Q: The target is a MarR family transcriptional regulator from Streptomyces: MTGSASSQRAALENAVRLYGGYWDTVRGLHTLRDAGHEPQQKHTRRILRGLANDGLLVKVEDRPVRYRAVRTD
The starting binder is a nanobody, numbered sequentially rather than by an antibody scheme: QLQLVESGGGLVQAGGSMRLSCAASGSFSDYGTGWHRQAPGKQRELVAAINDERSNLDDSVKGRFTISRDNTKNTVYLQMNSLKVEDTAVYYCAREDFSRTSFKNYWGQGTQVTVSS

Structure prediction before any mutation:
């Protein structure tokens, strides 16, 4: 099951920016499904890691991986 | 048992204003509240969110909408000004009970906003 990669990244990025707070794969999957996508767990993890690499999230936990949103304005 | 009740929707002329409310009838600890909208034939989109640390608006509504919270009434408001026909949608509030160790997500039933030209 797949959706557009750029569309899923954009939806999850927007949610991270607007909601803030803590993020993990479970929240990512819910967020994408609520936006009408059919996300895969592996791709969702990749998006979250990409958002962290881009400075929108900071990893705060390793087992399981969990992030916190960063203010970027 | 947590329930969310949206109110304040209805019919308004373009250029007008409307305030939506999202009241919780239960309690939970840490949460963020988001306003989503869905127009006919479109995907649901997040337009505003607020929590203890921040409030943010999507670029499509920035400058026209504001989001606020009244903790004494456990209620979040979306003030919508300079309304346009393209703002017509069902508006849903979602509340996220998001602690360091858990995530829960709750939705209201939705309130219709119709902007006439």
């Amino acid at each position: 099951m797949t959706g557009s990669a750029s569309s899923q990244r954009a939806a999850l990025e927007n949610a991270v920016r607007l909601y803030g707070g803590y993020w993990d794969t479970v929240r990512g999957l819910h967020t994408l499904r609520d936006a009408g996508h059919e996300p895969q767990q592996k791709h969702t993890r990749r998006i979250l890691r990409g958002l962290a690499n881009d400075g929108l999230l900071v990893k705060v936990e390793d087992r399981p991986v969990r992030y916190r949103a960063v203010r970027t304005d | 048992q947590l329930q969310l009740v949206e109110s304040g929707g209805g019919l308004v002329q373009a250029g007008g204003s409307m305030r939506l409310s999202c009241a919780a009838s239960g309690s939970f600890s840490d949460y963020g509240t988001g306003w989503h909208r869905q127009a006919p034939g479109k995907q649901r989109e997040l337009v505003a969110a607020i929590n203890d640390e921040r409030s943010n608006l999507d670029d499509s509504v920035k400058g026209r909408f504001t989001i606020s919270r009244d903790n004494t009434k456990n209620t979040v408001y979306l003030q919508m000004n300079s309304l346009k026909v393209e703002d017509t949608a069902v508006y849903y509030c979602a509340r996220e009970d998001f602690s360091r160790t858990s995530f829960k997500n709750y939705w209201g039933q939705g309130t219709q906003v119709t902007v006439s030209s």
Where do they meet?

A: The binder's framework and CDR loops surround target L18 and Y19, with CDR3 extending to target R27, H30, D34 and R66. All structures and outcomes here come from prediction, not measurement.

Q: Round one makes binder mutations L57A and E96I. L57 grazes target L18, while E96 rests on target Y19 and forms a salt bridge with R27. Should I expect a boost in binding?

A: Yes, a boost is predicted, and both are kept. A57 still grazes L18 and I96 rests on Y19, though the salt bridge goes, as does binder N56's hydrogen bond to the L18 backbone. The Y19 ring may prefer a nonpolar neighbour, but neither mutation is tested alone.

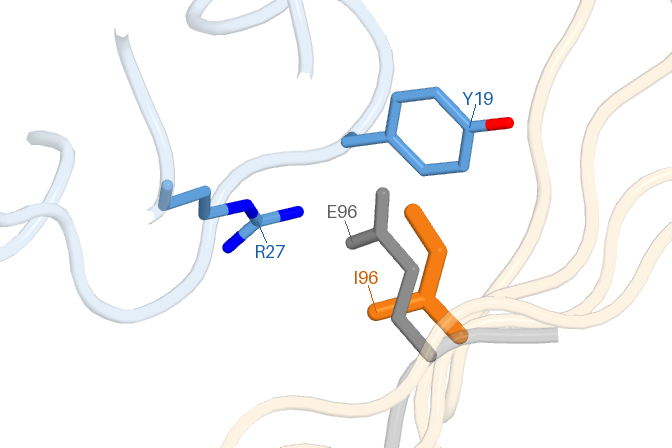
E96I beside target Y19 and R27, with the old side chain gray, the new one orange and target residues blue. In every panel, a dashed line is a polar contact in that particular model; only those that persist from model to model count as bonds in the text.

Q: Next come A49F and S99Y. A49 lies against target L18 and Y19, and S99's backbone hydrogen-bonds to target R66. Is this a worse binder than the best design so far?

A: Yes, it is predicted to bind far worse, so both are dropped. No reliable binding arrangement emerges. Phenylalanine may not fit alanine's space.

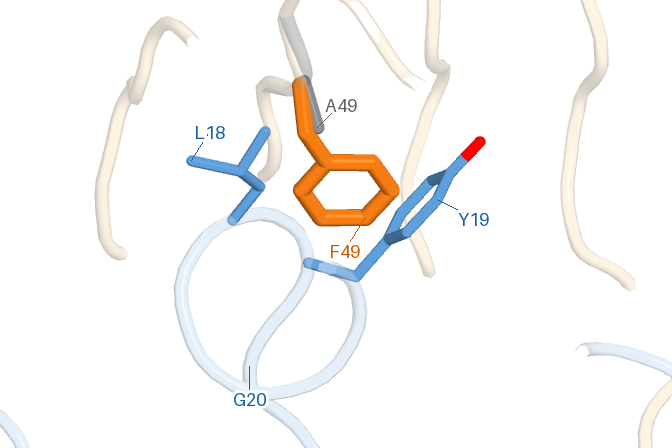
A49F overlaid on the earlier design's pose, near target L18 and Y19.

Q: G34's backbone bonds to target Y19, D58 bonds to target N14, and T101 has no lasting partner. With G34A, D58L and T101M, does the binder hold on any differently?

A: Yes, its predicted hold is far weaker. The complex is too uncertain for contacts to explain why, although leucine cannot make aspartate's hydrogen bond.

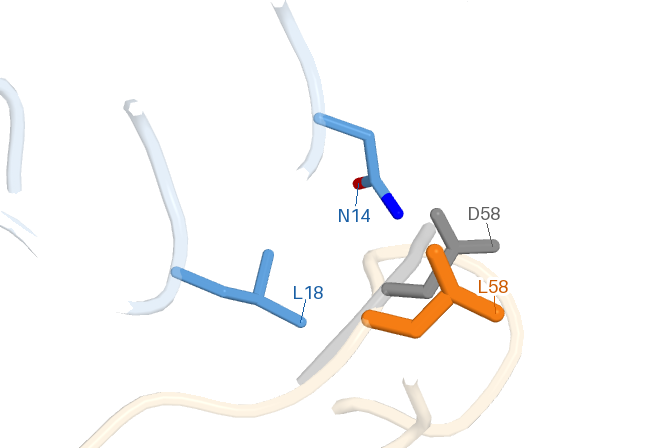
D58L with target N14 and L18.

Q: Round four tries G34S and N51D, where both old residues hydrogen-bond with target Y19. Is that predicted to strengthen or weaken binding?

A: To weaken it. S34 bonds to Y19 and presses against it, but D51 hardly reaches it. Binder R54 and R100 also lose links to target V70 and E61, respectively. Aspartate lacks asparagine's hydrogen-bond donor, which may matter beside the Y19 backbone.

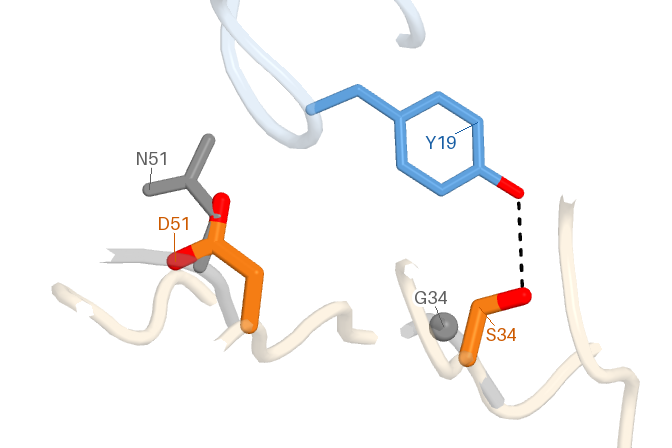
G34S and N51D around target Y19.

Q: G32 skims target Y19, and D58 bonds to target N14. Would a G32F, D58Y variant outcompete the best design so far?

A: No, it is predicted to lose by a wide margin. F32 lies against target Y19 and G21, while Y58 meets N14 without the hydrogen bond. The rings may be too bulky, but the contacts don't clearly explain so large a drop.

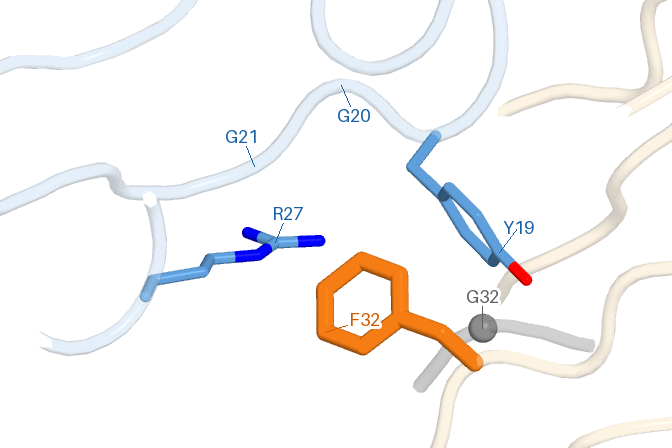
G32F near target Y19, G21 and R27.

Q: G34 and N51 bond with target Y19, and A49 touches both it and L18. Might you tell me whether G34Y, A49F and N51I make a weaker binder?

A: Yes, a far weaker one in the prediction, with no dependable placement on the target. Crowding around Y19 is a plausible cause.

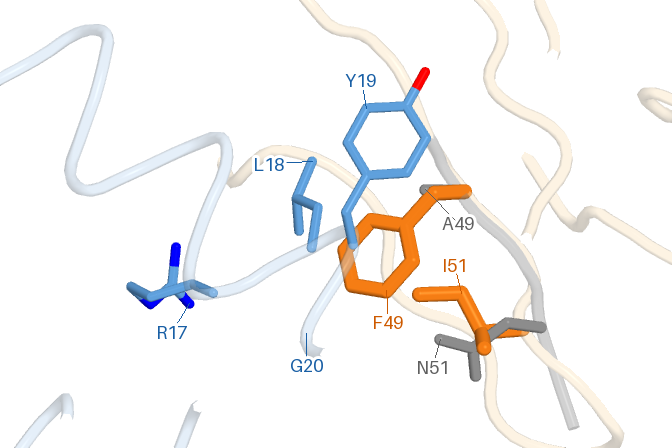
A49F and N51I superimposed on the earlier design's pose, by target L18 and Y19.

Q: Round seven brings G32E and I96D. G32 skims target Y19 and I96 rests on it. Should I expect a boost?

A: No, expect a decline. Both acids form salt bridges with target R27, and E32 contacts Y19, but position 96 stops packing there and binder G34 loses its backbone bond. Charge pairing apparently fails to repay the disruption around Y19.

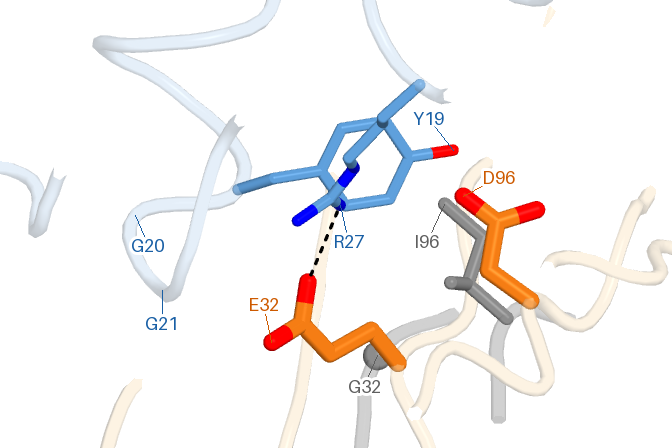
G32E and I96D with target Y19 and R27.

Q: T33 brushes target Y19, A57 brushes target L18, and A49 sits against both. Is the binder worse after T33D, A49K and A57Y?

A: Yes, predicted binding is far worse, and no trustworthy complex forms. Lysine may force length and charge into a tight nonpolar spot, though the other mutations could contribute.

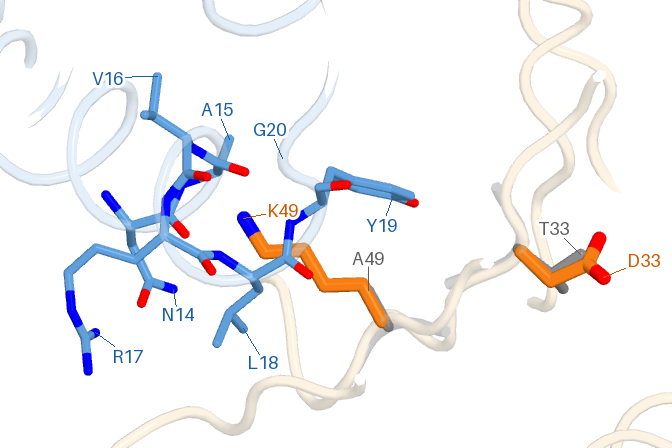
A49K and T33D overlaid on the earlier design's pose, near target L18 and Y19.

Q: The best design so far still has only round one's mutations. There, G32 skims target Y19 and F98 just reaches target Y22. Do G32P and F98Y change its hold?

A: Yes, it is predicted to hold on better, and both carry forward. P32 settles against Y19, while Y98 contacts target Y22, D24 and R27 and hydrogen-bonds to D24. Tyrosine's hydroxyl probably supplies that bond, and proline may steady CDR1, but their shares can't be separated.

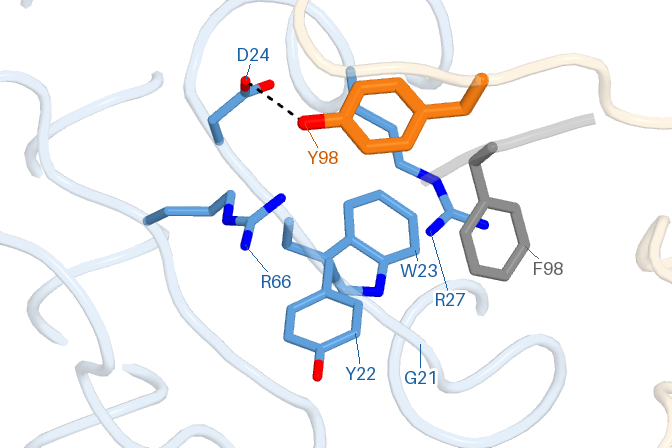
F98Y among target Y22, D24 and R27.

Q: A49 lies on target L18 and Y19, and E53 pairs with target R68 and R71. Are A49H and E53D predicted to strengthen or weaken binding?

A: To weaken it greatly, leaving the binder's position uncertain. Bulk at 49 is again a suspect, and the shorter acid may reach the arginines less easily.

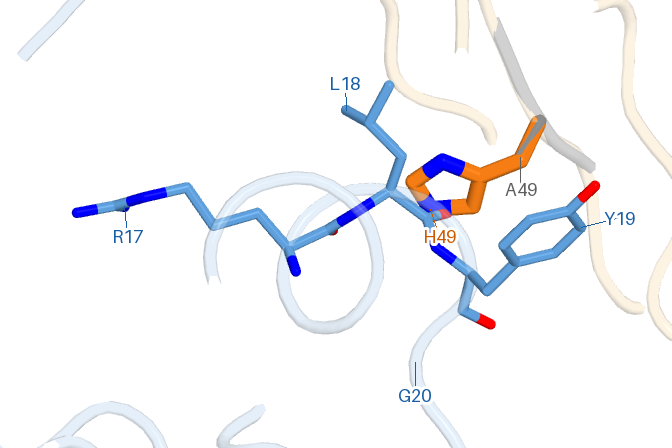
A49H placed on the earlier design's pose, beside target L18 and Y19.

Q: R54 now bonds to the backbone of target T72, and D58 to target N14. Would a variant with R54Y and D58S outcompete the best design so far?

A: Yes, the prediction is that it would, so both stay. Y54 leans on target R71, and S58 lightly touches N14 and L18. An aromatic ring may suit R71 better than another positive charge does. The N14 bond looks dispensable, so if leucine and tyrosine hurt at 58, their size or greasiness is the likelier reason.

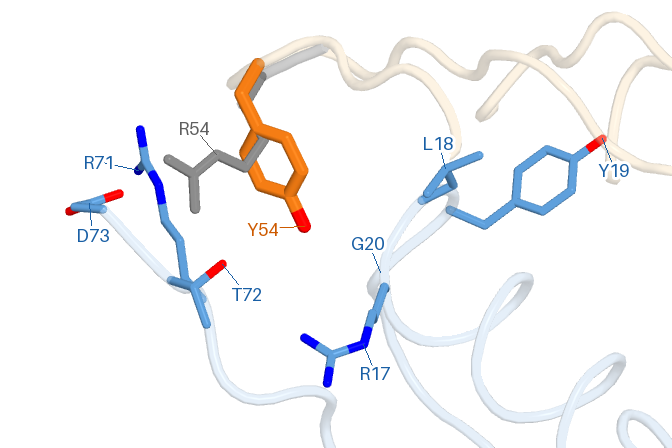
R54Y near target R71 and T72.

Q: In CDR3, T101 has no lasting partner, F103 lies against target R27 and H30, and N105 bonds to target D34. I wonder whether T101G, F103V and N105T make a weaker binder?

A: A stronger one, in fact, by prediction, and all three are kept. G101's backbone bonds to target D24, V103 adds contact with target V26, and T105 bonds to both H30 and D34. Binder E53 also regains its salt bridge with target R68. Together, the compact residues may let the loop sit closer to the helix.

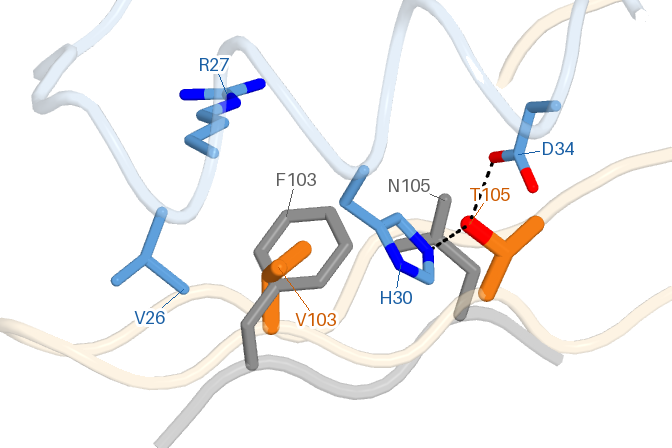
F103V and N105T along target V26, R27, H30 and D34.

Q: Y54 leans on target R71, and A94 grazes target Y19. Should I expect Y54N and A94R to boost binding?

A: No, expect a steep decline. N54 finds no steady partner. R94 forms a salt bridge with target D34, but binder T105 loses its bonds to H30 and D34, suggesting that the arginine displaces a better arrangement.

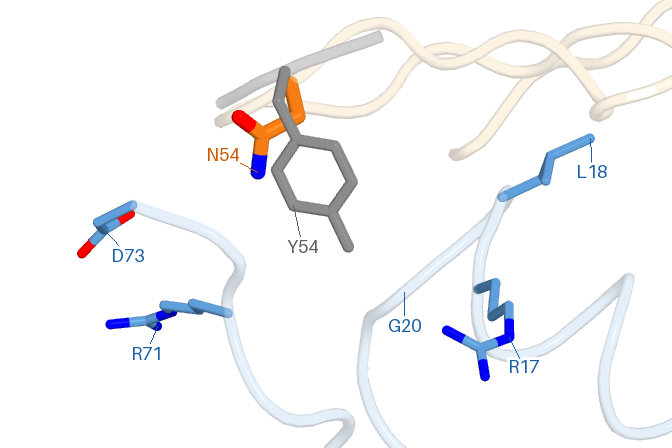
Y54N with target R17, R71 and D73.

Q: I96 rests on target Y19, while R100 pairs with target E61 but sits near the like-charged R66. Is the binder worse after I96V and R100P?

A: No, it is predicted to bind about the same, and neither is adopted. V96 keeps the Y19 contact, and P100 lies against R66. Losing a salt bridge may be offset by relieving repulsion.

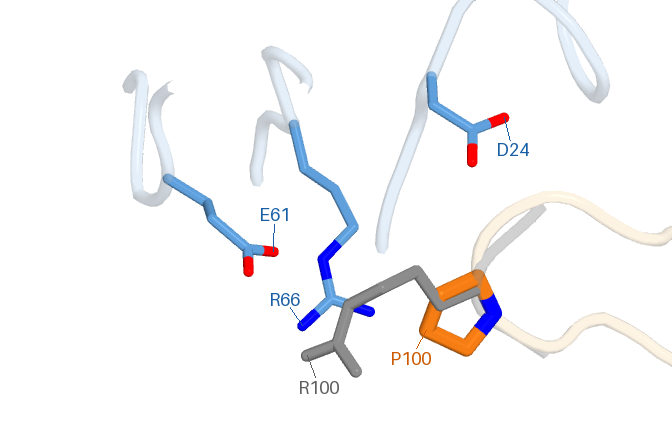
R100P near target E61 and R66.

Q: T33 brushes target Y19, I96 rests on it, and Y98 engages target Y22, D24 and R27. With T33Y, I96M and Y98R, is the hold any different?

A: Yes, the modelled hold loosens. Y33 and M96 keep similar contacts, but R98 only skims Y22 and R27. The bonds from binder 98 and G101 to D24 vanish, as does binder H36's packing against Y19. Losing the tyrosine at 98 seems the likeliest cause.

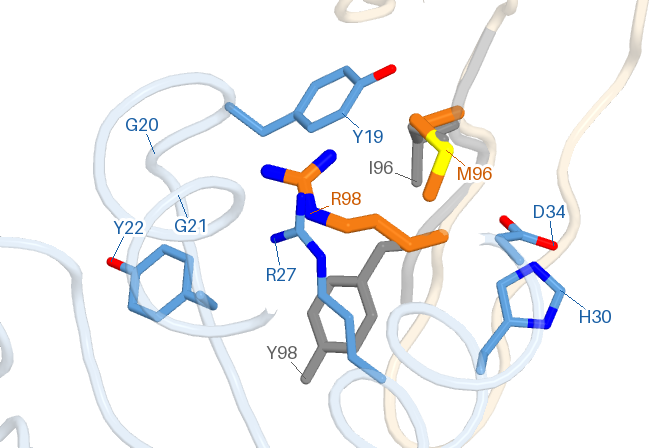
Y98R and I96M with target Y19, Y22 and R27.

Q: E53 pairs with target R68, while A57 and S102 graze target L18 and V26, respectively. Would E53L, A57R and S102T outcompete the best design so far?

A: No, that variant is expected to lose. L53 gives up the salt bridge and only brushes target R71, while R57 and T102 remain peripheral. The lost charge pair may outweigh new hydrogen bonds from binder N56 to target R17 and binder T105 to target H30.

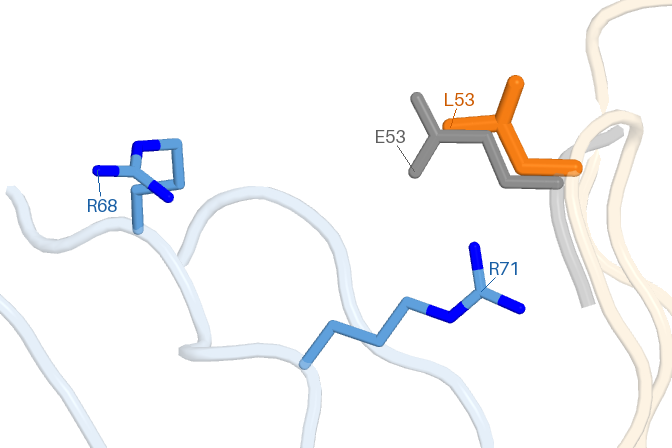
E53L beside target R68 and R71.

Q: Which design is best overall?

A: The one carrying G32P, R54Y, L57A, D58S, E96I, F98Y, T101G, F103V and N105T. It has a confidently modelled interface and is predicted to bind far better than the start: QLQLVESGGGLVQAGGSMRLSCAASGSFSDYPTGWHRQAPGKQRELVAAINDEYSNASDSVKGRFTISRDNTKNTVYLQMNSLKVEDTAVYYCARIDYSRGSVKTYWGQGTQVTVSS

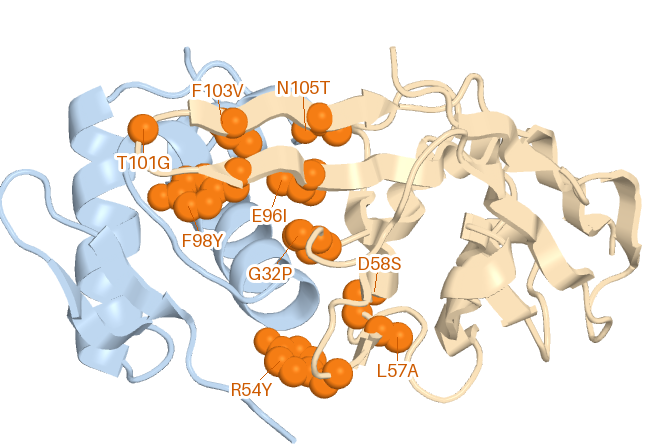
The final complex, with the target pale blue, the binder pale orange and side chains that differ from the start as orange spheres.

Q: What does this target want from a binder?

A: Because the mutations come in groups, each preference is an inference. The predictions favor a snug cradle for target L18 and Y19, with nonpolar packing from binder P32, L46, A49 and I96, and hydrogen bonds from binder H36 and N51. Valine also appears tolerable at 96.

Around that core, they favor glutamate at binder 53 for target R68, tyrosine at 54 for target R71, and tyrosine at 98 with glycine at 101 for target D24. Compact binder V103 and T105 suit the target helix from V26 to D34.

They disfavor enlarging binder G34 or A49, placing bulky residues at 58, and trading existing packing or hydrogen bonds for a salt bridge at 94 or 96.